Changing an antibody against a Brettanomyces CoA-binding domain-containing protein

The starting design is an antibody Fv, a heavy and a light variable domain, set against a mostly helical surface of a CoA-binding domain-containing protein from Brettanomyces. Every structure here is a computed model, and every binding outcome is a prediction drawn from such models, with nothing measured.

Target sequence: MSAIKQFFSDKTHYFVVGASTQPEKYGNKVLKWYIDHELPVTPVNPNAETKIYGLPVLESLAEALKRHFDKDHPKISVSFVTPPKVSLREIQMVADISALTEIQSLWFQPGSCDDDVINFCECFGFSKEKGNLIDGECILVEGEEGLMK

Starting design: VH: EVQLQESGPSLVKPSQTLSLTCSVTGDSVKYGQWSWIRKFPGNKLEYMGYIRLNGKKFYHPSLKSRISITRDTSKNQYYLQLNSVTTEDTATYYCARGLLDYWGQGTSVTVSS VL: DIVLTQSPATLSVTPGDSVSLSCRASQSVIMLLHWYQQKSHESPRLLIKYANTLQSGIPSRFSGSGSGTDFTLSINSVETEDFGMYFCQQSKANPWTFGGGTKLEIK

A model of the two together, with the target as the first chain:
């Protein structure tokens, strides 16, 4: 199964790290893509408690995940629309509470990861080879294919 | 602020069960990973095991037949049981969060007749 | 189990000296190597995580380096509060393991 199809498995809740209120920013466009496709999504941005498209914004990925681990929680897939250093910081905050392995798949939008991010994720079993780490692909272009059964 | 505090007996007789409690404030034991570590006389540290999200557990192979780690999310506590103790189980016992970034103060346990 | 060997066992220094403590792993832990300080009558304190990342609240005179099997904790200009035990710990494989420790003591 392709990495993109694996990202969109049934009963998955999605997170957009780097979500933005500004329509010209990819953080806004990616969040809107999830909303337009009626996928359950939570925006993450450390800057203030605001809403984007009516969705409450959470301050970090680690805190957002804590809200979604309550019982038979859905699978978790995460889109990153952040500079590589920010992506790494958010991922490390999840690793610090030993929750990183609870994530099914990581998708880094173009410009959102570098070798440091990839090497860190590989320590926790995320790789392109395993199909649970996506980089170099844009969800706005490739995401529709992932939704096809 | 995250705080952990161990509690339990300081003296246990050989062949009995050691039972310890870790009380957590500032975070929830429902999420992440929650560990027990012990330090033997002579400053040797041993990672004993954990309980984590969804109740998943790991136990050190040398302790696997004697150890149990459980939690009570309503009290925000997690527990260590170590069965059939011997004098070699005399140590300071610590609870710790996640990557072991927060530790309790430790509790000294002596196993003696 | 992954064995972590720390050297030296004891390091005697004068405040103001700069020191390096070694940790060698029996097999690669990549970057999943962490450093702790434990002073007398205290619990361990995380100093460095993921080989080279300084924990929040830890003075910048502490730094970490290395990857794979060879790791170093460096203290630039040791202060009197730095004396105590230092442990490395790996989180690459279960069971997680600790090194035997290095005692940093006043000369």
């Amino acid at each position: 199964m392709s990495a993109i199809k694996q990202f969109f498995s049934d009963k998955t809740h999605y997170f957009v790290v780097g979500a933005s209120t500004q329509p010209e920013k990819y953080g806004n466009k990616v969040l809107k893509w999830y909303i337009d496709h009626e996928l359950p999504v939570t925006p993450v941005n450390p800057n203030a408690e605001t809403k984007i498209y009516g969705l409450p914004v959470l301050e970090s990925l680690a805190e957002a995940l804590k809200r979604h681990f309550d019982k038979d929680h859905p699978k978790i897939s995460v889109s990153f629309v952040t500079p590589p250093k920010v992506s790494l910081r958010e991922i490390q905050m999840v690793a610090d509470i030993s929750a990183l392995t609870e994530i099914q798949s990581l998708w880094f939008q173009p410009g959102s990861c570098d070798d440091d991010v990839i090497n860190f994720c590989e320590c926790f079993g995320f790789s392109k080879e395993k199909g649970n780490l996506i980089d170099g692909e844009c969800i706005l272009v490739e995401g529709e294919e992932g939704l096809m059964k | 602020e995250v705080q952990l505090q161990e509690s339990g007996p300081s003296l246990v007789k050989p062949s009995q069960t050691l039972s310890l409690t870790c009380s957590v404030t500032g975070d929830s034991v429902k999420y992440g990973q929650w560990s027990w570590i012990r330090k033997f006389p002579g400053n040797k540290l041993e990672y004993m095991g954990y309980i984590r999200l969804n109740g998943k557990k790991f136990y050190h192979p040398s302790l696997k037949s004697r150890i149990s780690i459980t939690r009570d999310t309503s009290k925000n506590q997690y527990y260590l049981q170590l069965n059939s103790v011997t004098t070699e189980d005399t140590a300071t016992y610590y609870c710790a969060r996640g990557l072991l970034d927060y530790w309790g103060q430790g509790t000294s346990v002596t196993v003696s007749s | 189990d992954i064995v972590l060997t720390q050297s030296p066992a004891t390091l005697s220094v004068t405040p103001g000296d700069s020191v390096s403590l070694s940790c060698r792993a029996s097999q690669s832990v990549i970057m999943l190597l962490h450093w702790y300080q434990q002073k007398s009558h205290e619990s361990p304190r995380l100093l460095i995580k993921y080989a080279n990342t300084l924990q929040s609240g830890i003075p910048s005179r502490f730094s970490g380096s290395g990857s794979g099997t060879d790791f170093t904790l460096s203290i630039n200009s040791v202060e009197t509060e730095d004396f105590g035990m230092y442990f490395c710990q790996q989180s690459k494989a279960n069971p997680w393991t600790f090194g035997g420790g290095t005692k940093l003591e006043i000369k």

Numbering runs sequentially along each chain shown. Binder residues are marked heavy or light, and all others belong to the target.

In CDR-H1, heavy D27 and heavy K30 form salt bridges with K66 and D70, heavy Y31 rests on K66 and F69, and heavy Q33 lies against S98. CDR-H2 reaches F69, H73, S98, T101 and E102. Heavy L99, light K49 and light Y50 converge on D96, while light I30, light M31 and light L32 cover the patch around C123. Each design is compared with the incumbent, the best so far, which at first is the starting design.

Does heavy R52V + heavy N54L strengthen the binder's hold on the target? No, predicted binding stays roughly where it was. In CDR-H2, the arginine hydrogen-bonds to T101 and the S98 backbone and pairs with E102, whereas valine only packs against S98. The asparagine's hydrogen bond to H73 gives way to a leucine that grazes F69, H73 and E102. Elsewhere, heavy L99 loses its backbone hydrogen bond with D96, but heavy Y31 gains a bond to D70 and heavy Q33 one to S98, which may offset the losses.

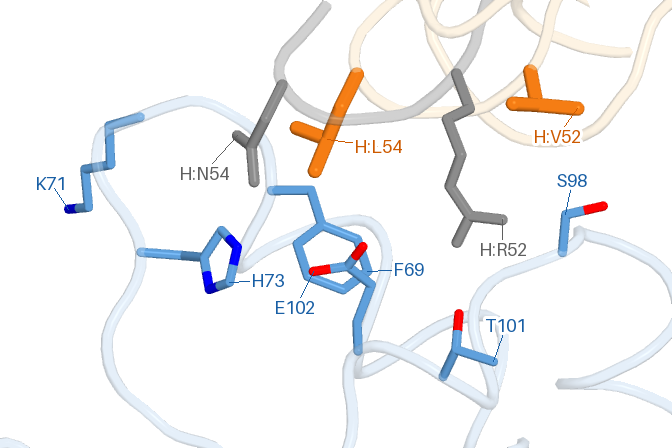
Heavy R52V + heavy N54L near target F69, H73, S98, T101 and E102, with old side chains gray, new ones orange and target residues blue. Throughout, dashed lines are the polar contacts of just the one model drawn; the discussion ignores those that don't recur across predictions.

What does heavy L99E do to the strength of the complex? It weakens it greatly in the prediction. This CDR-H3 leucine packs on D96, and their backbones share a hydrogen bond. Glutamate keeps the packing without the bond. The previous design loses that bond at no net cost, so the likelier trouble is a negative charge pressed against an aspartate.

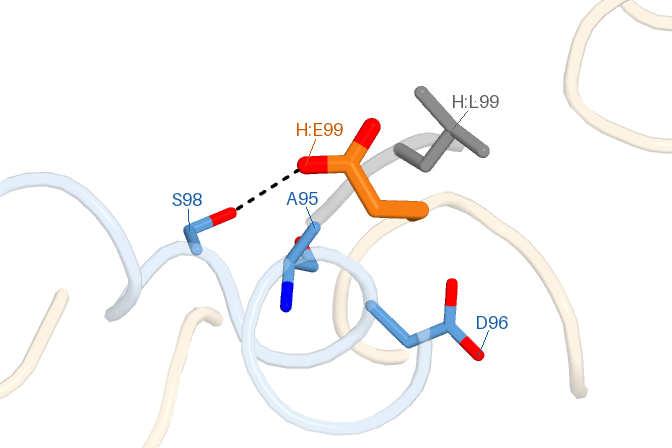
Heavy L99E beside target A95, D96 and S98.

Would leaving heavy Y31L off the panel mean missing a better binder? No, it is predicted to bind about the same. Leucine lies against K66 and F69 just as tyrosine does, suggesting that this CDR-H1 contact does not need an aromatic ring.

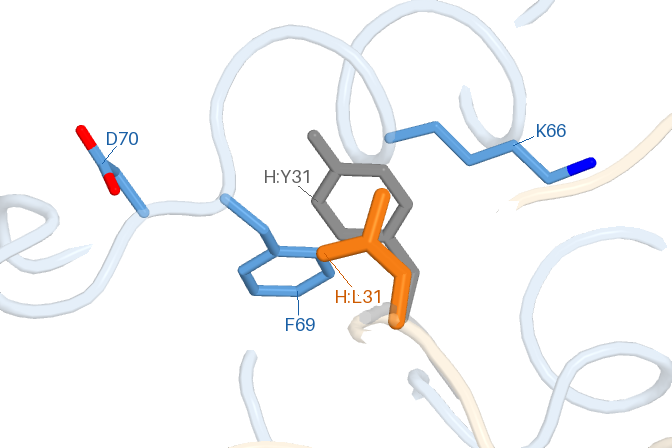
Heavy Y31L with target K66, F69 and D70.

If heavy L99R + light K49T go into the binder, is the complex more or less stable? Less stable, as modeled. Arginine gives up the leucine's backbone hydrogen bond but packs on D96 and forms a salt bridge with it. Light K49, a framework residue, has its own packing and salt bridge there, and threonine makes no lasting contact. Supplying the positive charge from the heavy chain apparently does not compensate, though either change could be responsible.

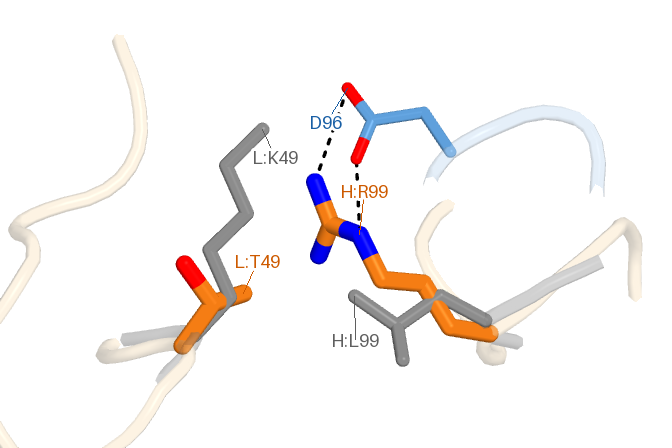
Heavy L99R + light K49T around target D96.

Is the light Y50M version a better binder than the incumbent? No, it is predicted to be a far poorer one. The CDR-L2 tyrosine packs against Q92 and F120 and hydrogen-bonds to D96. With methionine, no reliable binding arrangement emerges, so there are no new contacts to read. A flexible, nonpolar chain plausibly cannot replace a flat ring tipped with a hydroxyl.

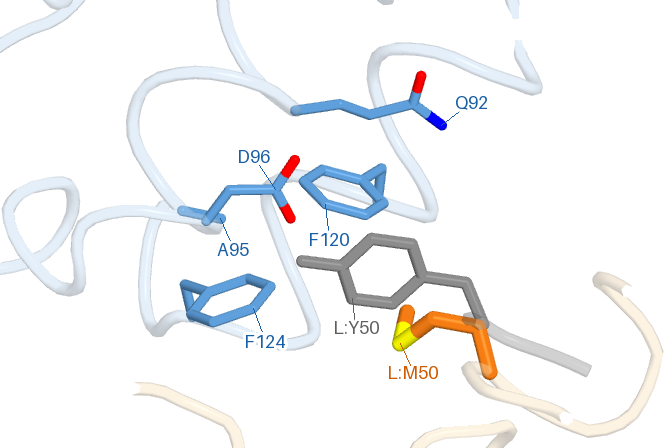
Light Y50M among target Q92, A95, D96, F120 and F124.

Is the light Y50P variant an improvement over the incumbent? No, it is a large step backward in predicted binding, and again the model cannot place the binder with confidence. Proline lacks the tyrosine's reach toward Q92 and F120 and its hydroxyl for D96, and it may also bend the loop. With methionine faring badly too, losing the tyrosine is the simplest explanation.

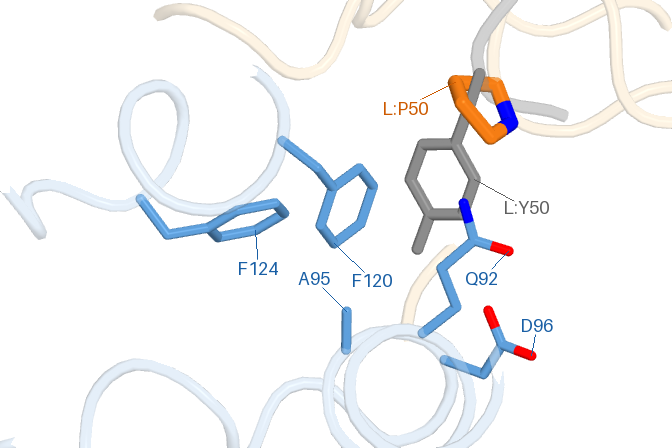
Light Y50P laid onto the earlier design's pose, with target Q92, A95, D96, F120 and F124.

Does light M31F tighten the binder's grip? No, modeled binding gets weaker. Methionine in CDR-L1 touches N119, F120 and C123, while phenylalanine retains only F120. The rigid ring probably follows this surface less well than a chain that can bend.

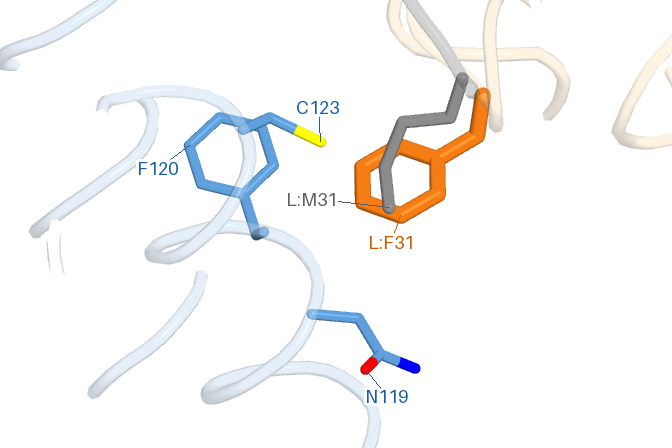
Light M31F against target N119, F120 and C123.

What does heavy D27S + heavy G98N do to the strength of the complex? Nothing notable, by prediction. Serine gives up the salt bridge to K66, and heavy K30 also loses its bridge to D70. In CDR-H3, asparagine packs on D96 and I97, which glycine only brushes. Gains and losses may cancel, or these salt bridges may contribute little.

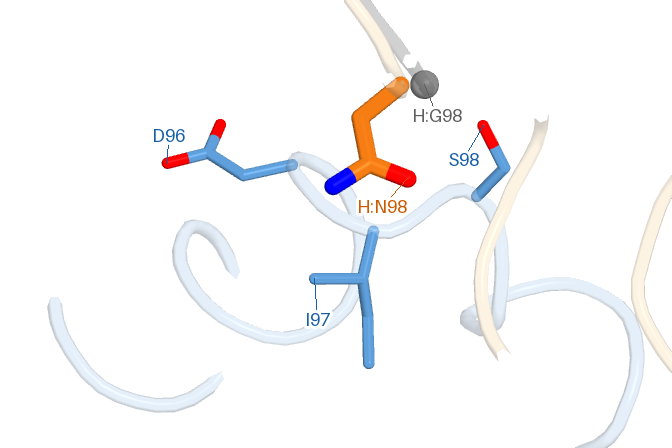
Heavy G98N beside target D96, I97 and S98.

Would leaving heavy G32N off the panel mean missing a better binder? Yes, it is predicted to bind better, and it becomes the incumbent. The CDR-H1 glycine hardly reaches I97, and asparagine packs against it, probably filling spare room. The neighbors adjust as well: heavy Q33 gains a hydrogen bond to S98 and heavy N54 one to E102, while heavy R52 lets go of E102 and the S98 backbone. The benefit may come from this rearrangement as much as from the new contact.

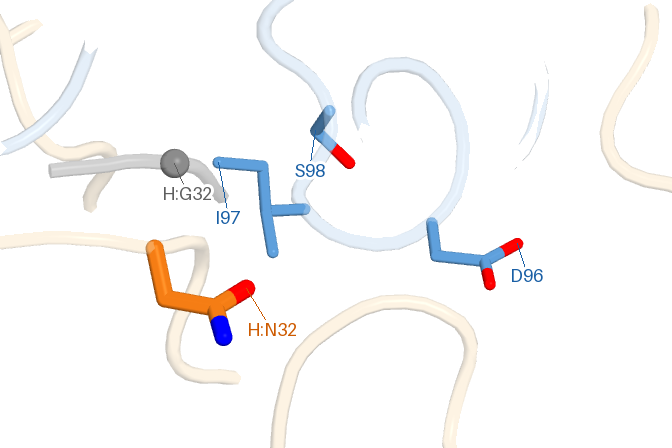
Heavy G32N near target D96, I97 and S98.

If heavy L99I goes into this new incumbent, is the complex more or less stable? About equally stable in the model, so the change is set aside. Here the leucine's contact is its backbone hydrogen bond with D96, and isoleucine trades that for packing on the same residue. An uncharged side chain of the same size seems well tolerated.

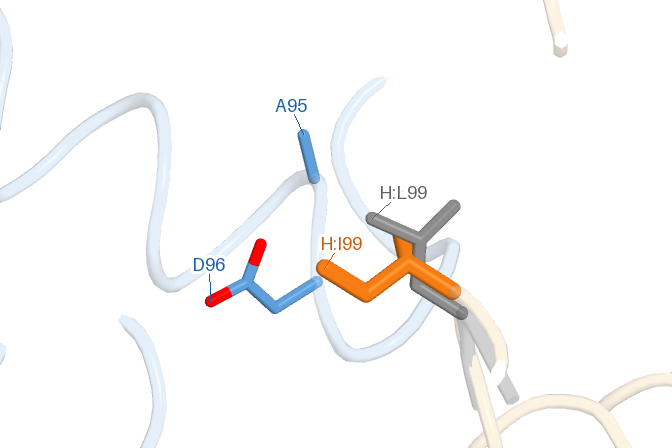
Heavy L99I beside target A95 and D96.

Is the heavy N32M + light Y50S version a better binder than the incumbent? No, its predicted binding is far poorer. The changes remove the asparagine that rests on I97 and the tyrosine that spans Q92, F120 and D96, and the modeled complex is too uncertain to interpret. Serine has a hydroxyl but little reach. The earlier light Y50 replacements make that position the main suspect, and the effect of heavy N32M remains unknown.

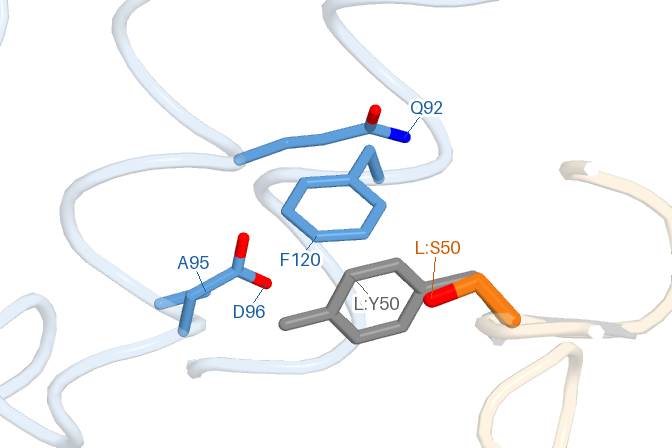
Light Y50S laid onto the earlier design's pose, with target Q92, A95, D96 and F120.

Is the heavy Y31D + heavy L99I variant an improvement over the incumbent? Yes, it is a predicted improvement, and both changes are carried forward. Aspartate keeps the tyrosine's packing on K66 but drops the hydrogen bond it has by now made to D70. Isoleucine both packs on D96 and holds the backbone bond. Heavy R52 settles against S98, and heavy K30 loses its bridge to D70. Since heavy L99I alone makes little difference, the gain points to the aspartate or to the combination. A negative charge may suit K66, although no salt bridge appears.

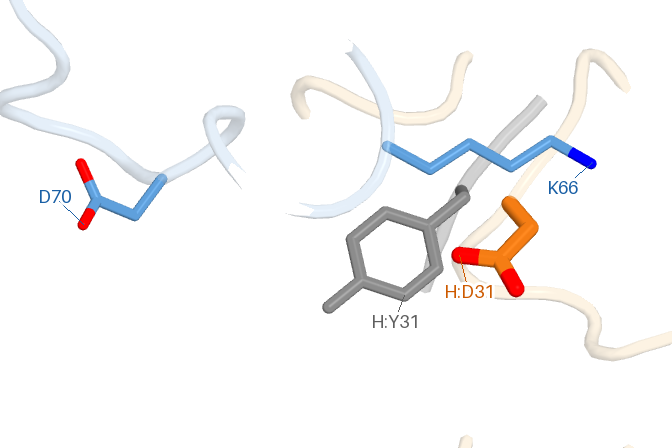
Heavy Y31D with target K66 and D70.

Does heavy L53V + light K49Y strengthen the binder's hold? No, predicted binding gets much weaker, and the binder has no dependable placement. In the incumbent, the CDR-H2 leucine packs on F69, I97 and A99, and the lysine pairs with D96. Valine is shorter and tyrosine is uncharged, so either could hurt. Both designs that replace light K49 decline, which hints that its charge matters, but neither tests it alone.

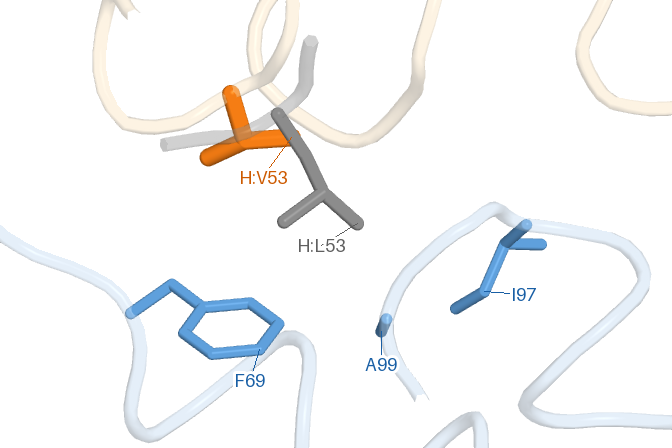
Heavy L53V laid onto the earlier design's pose, with target F69, I97 and A99.

What does heavy W34R + light I30M do to the strength of the complex? It strengthens it in the prediction, and this design takes over as incumbent. In CDR-L1, isoleucine touches C123, while the longer methionine reaches E122 as well. Heavy R52 loses its packing on S98, and light M31 its packing on F120. Neither tryptophan nor arginine at heavy 34 holds a contact with the target. The methionine's reach is the visible gain, but an indirect effect of the arginine cannot be excluded.

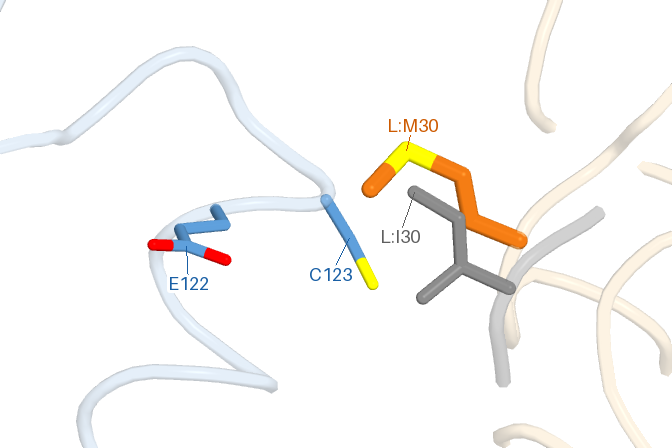
Light I30M against target E122 and C123.

The best design overall carries heavy Y31D + heavy G32N + heavy W34R + heavy L99I + light I30M. It is predicted to bind far better than the start, with a confidently modeled interface.

Final design: VH: EVQLQESGPSLVKPSQTLSLTCSVTGDSVKDNQRSWIRKFPGNKLEYMGYIRLNGKKFYHPSLKSRISITRDTSKNQYYLQLNSVTTEDTATYYCARGILDYWGQGTSVTVSS VL: DIVLTQSPATLSVTPGDSVSLSCRASQSVMMLLHWYQQKSHESPRLLIKYANTLQSGIPSRFSGSGSGTDFTLSINSVETEDFGMYFCQQSKANPWTFGGGTKLEIK

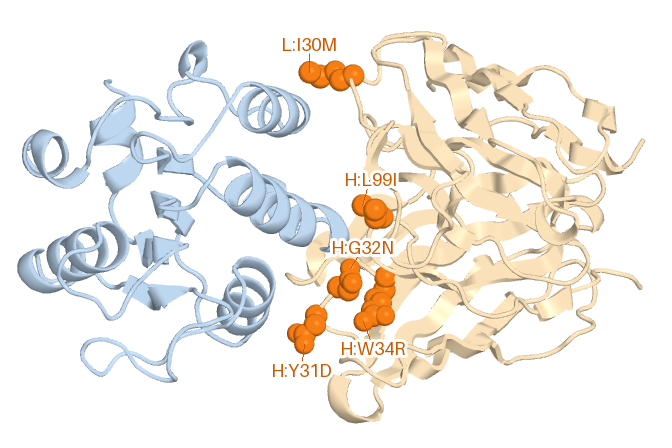
The whole final complex, with the target pale blue, the binder pale orange and side chains that differ from the start as orange spheres.

So what does this target want from a binder? The predictions favor a close fit around D96. That means tyrosine at light 50, bonding to D96 while packing on Q92, A95 and F120, an uncharged branched side chain at heavy 99, and probably lysine at light 49. They also favor asparagine over glycine at heavy 32, against I97. The patch around C123 appears to suit flexible, nonpolar side chains, with methionine at light 30 and 31 beside light L32. Heavy L53 stays on F69, though it is never tested alone.

The contacts toward K66 and E102 look more adaptable, and the aspartate at heavy 31 and arginine at heavy 34 are supported only in combination with other changes. The predictions argue against replacing light Y50, putting glutamate at heavy 99 or placing phenylalanine at light 31, and they suggest caution about removing the charge of light K49.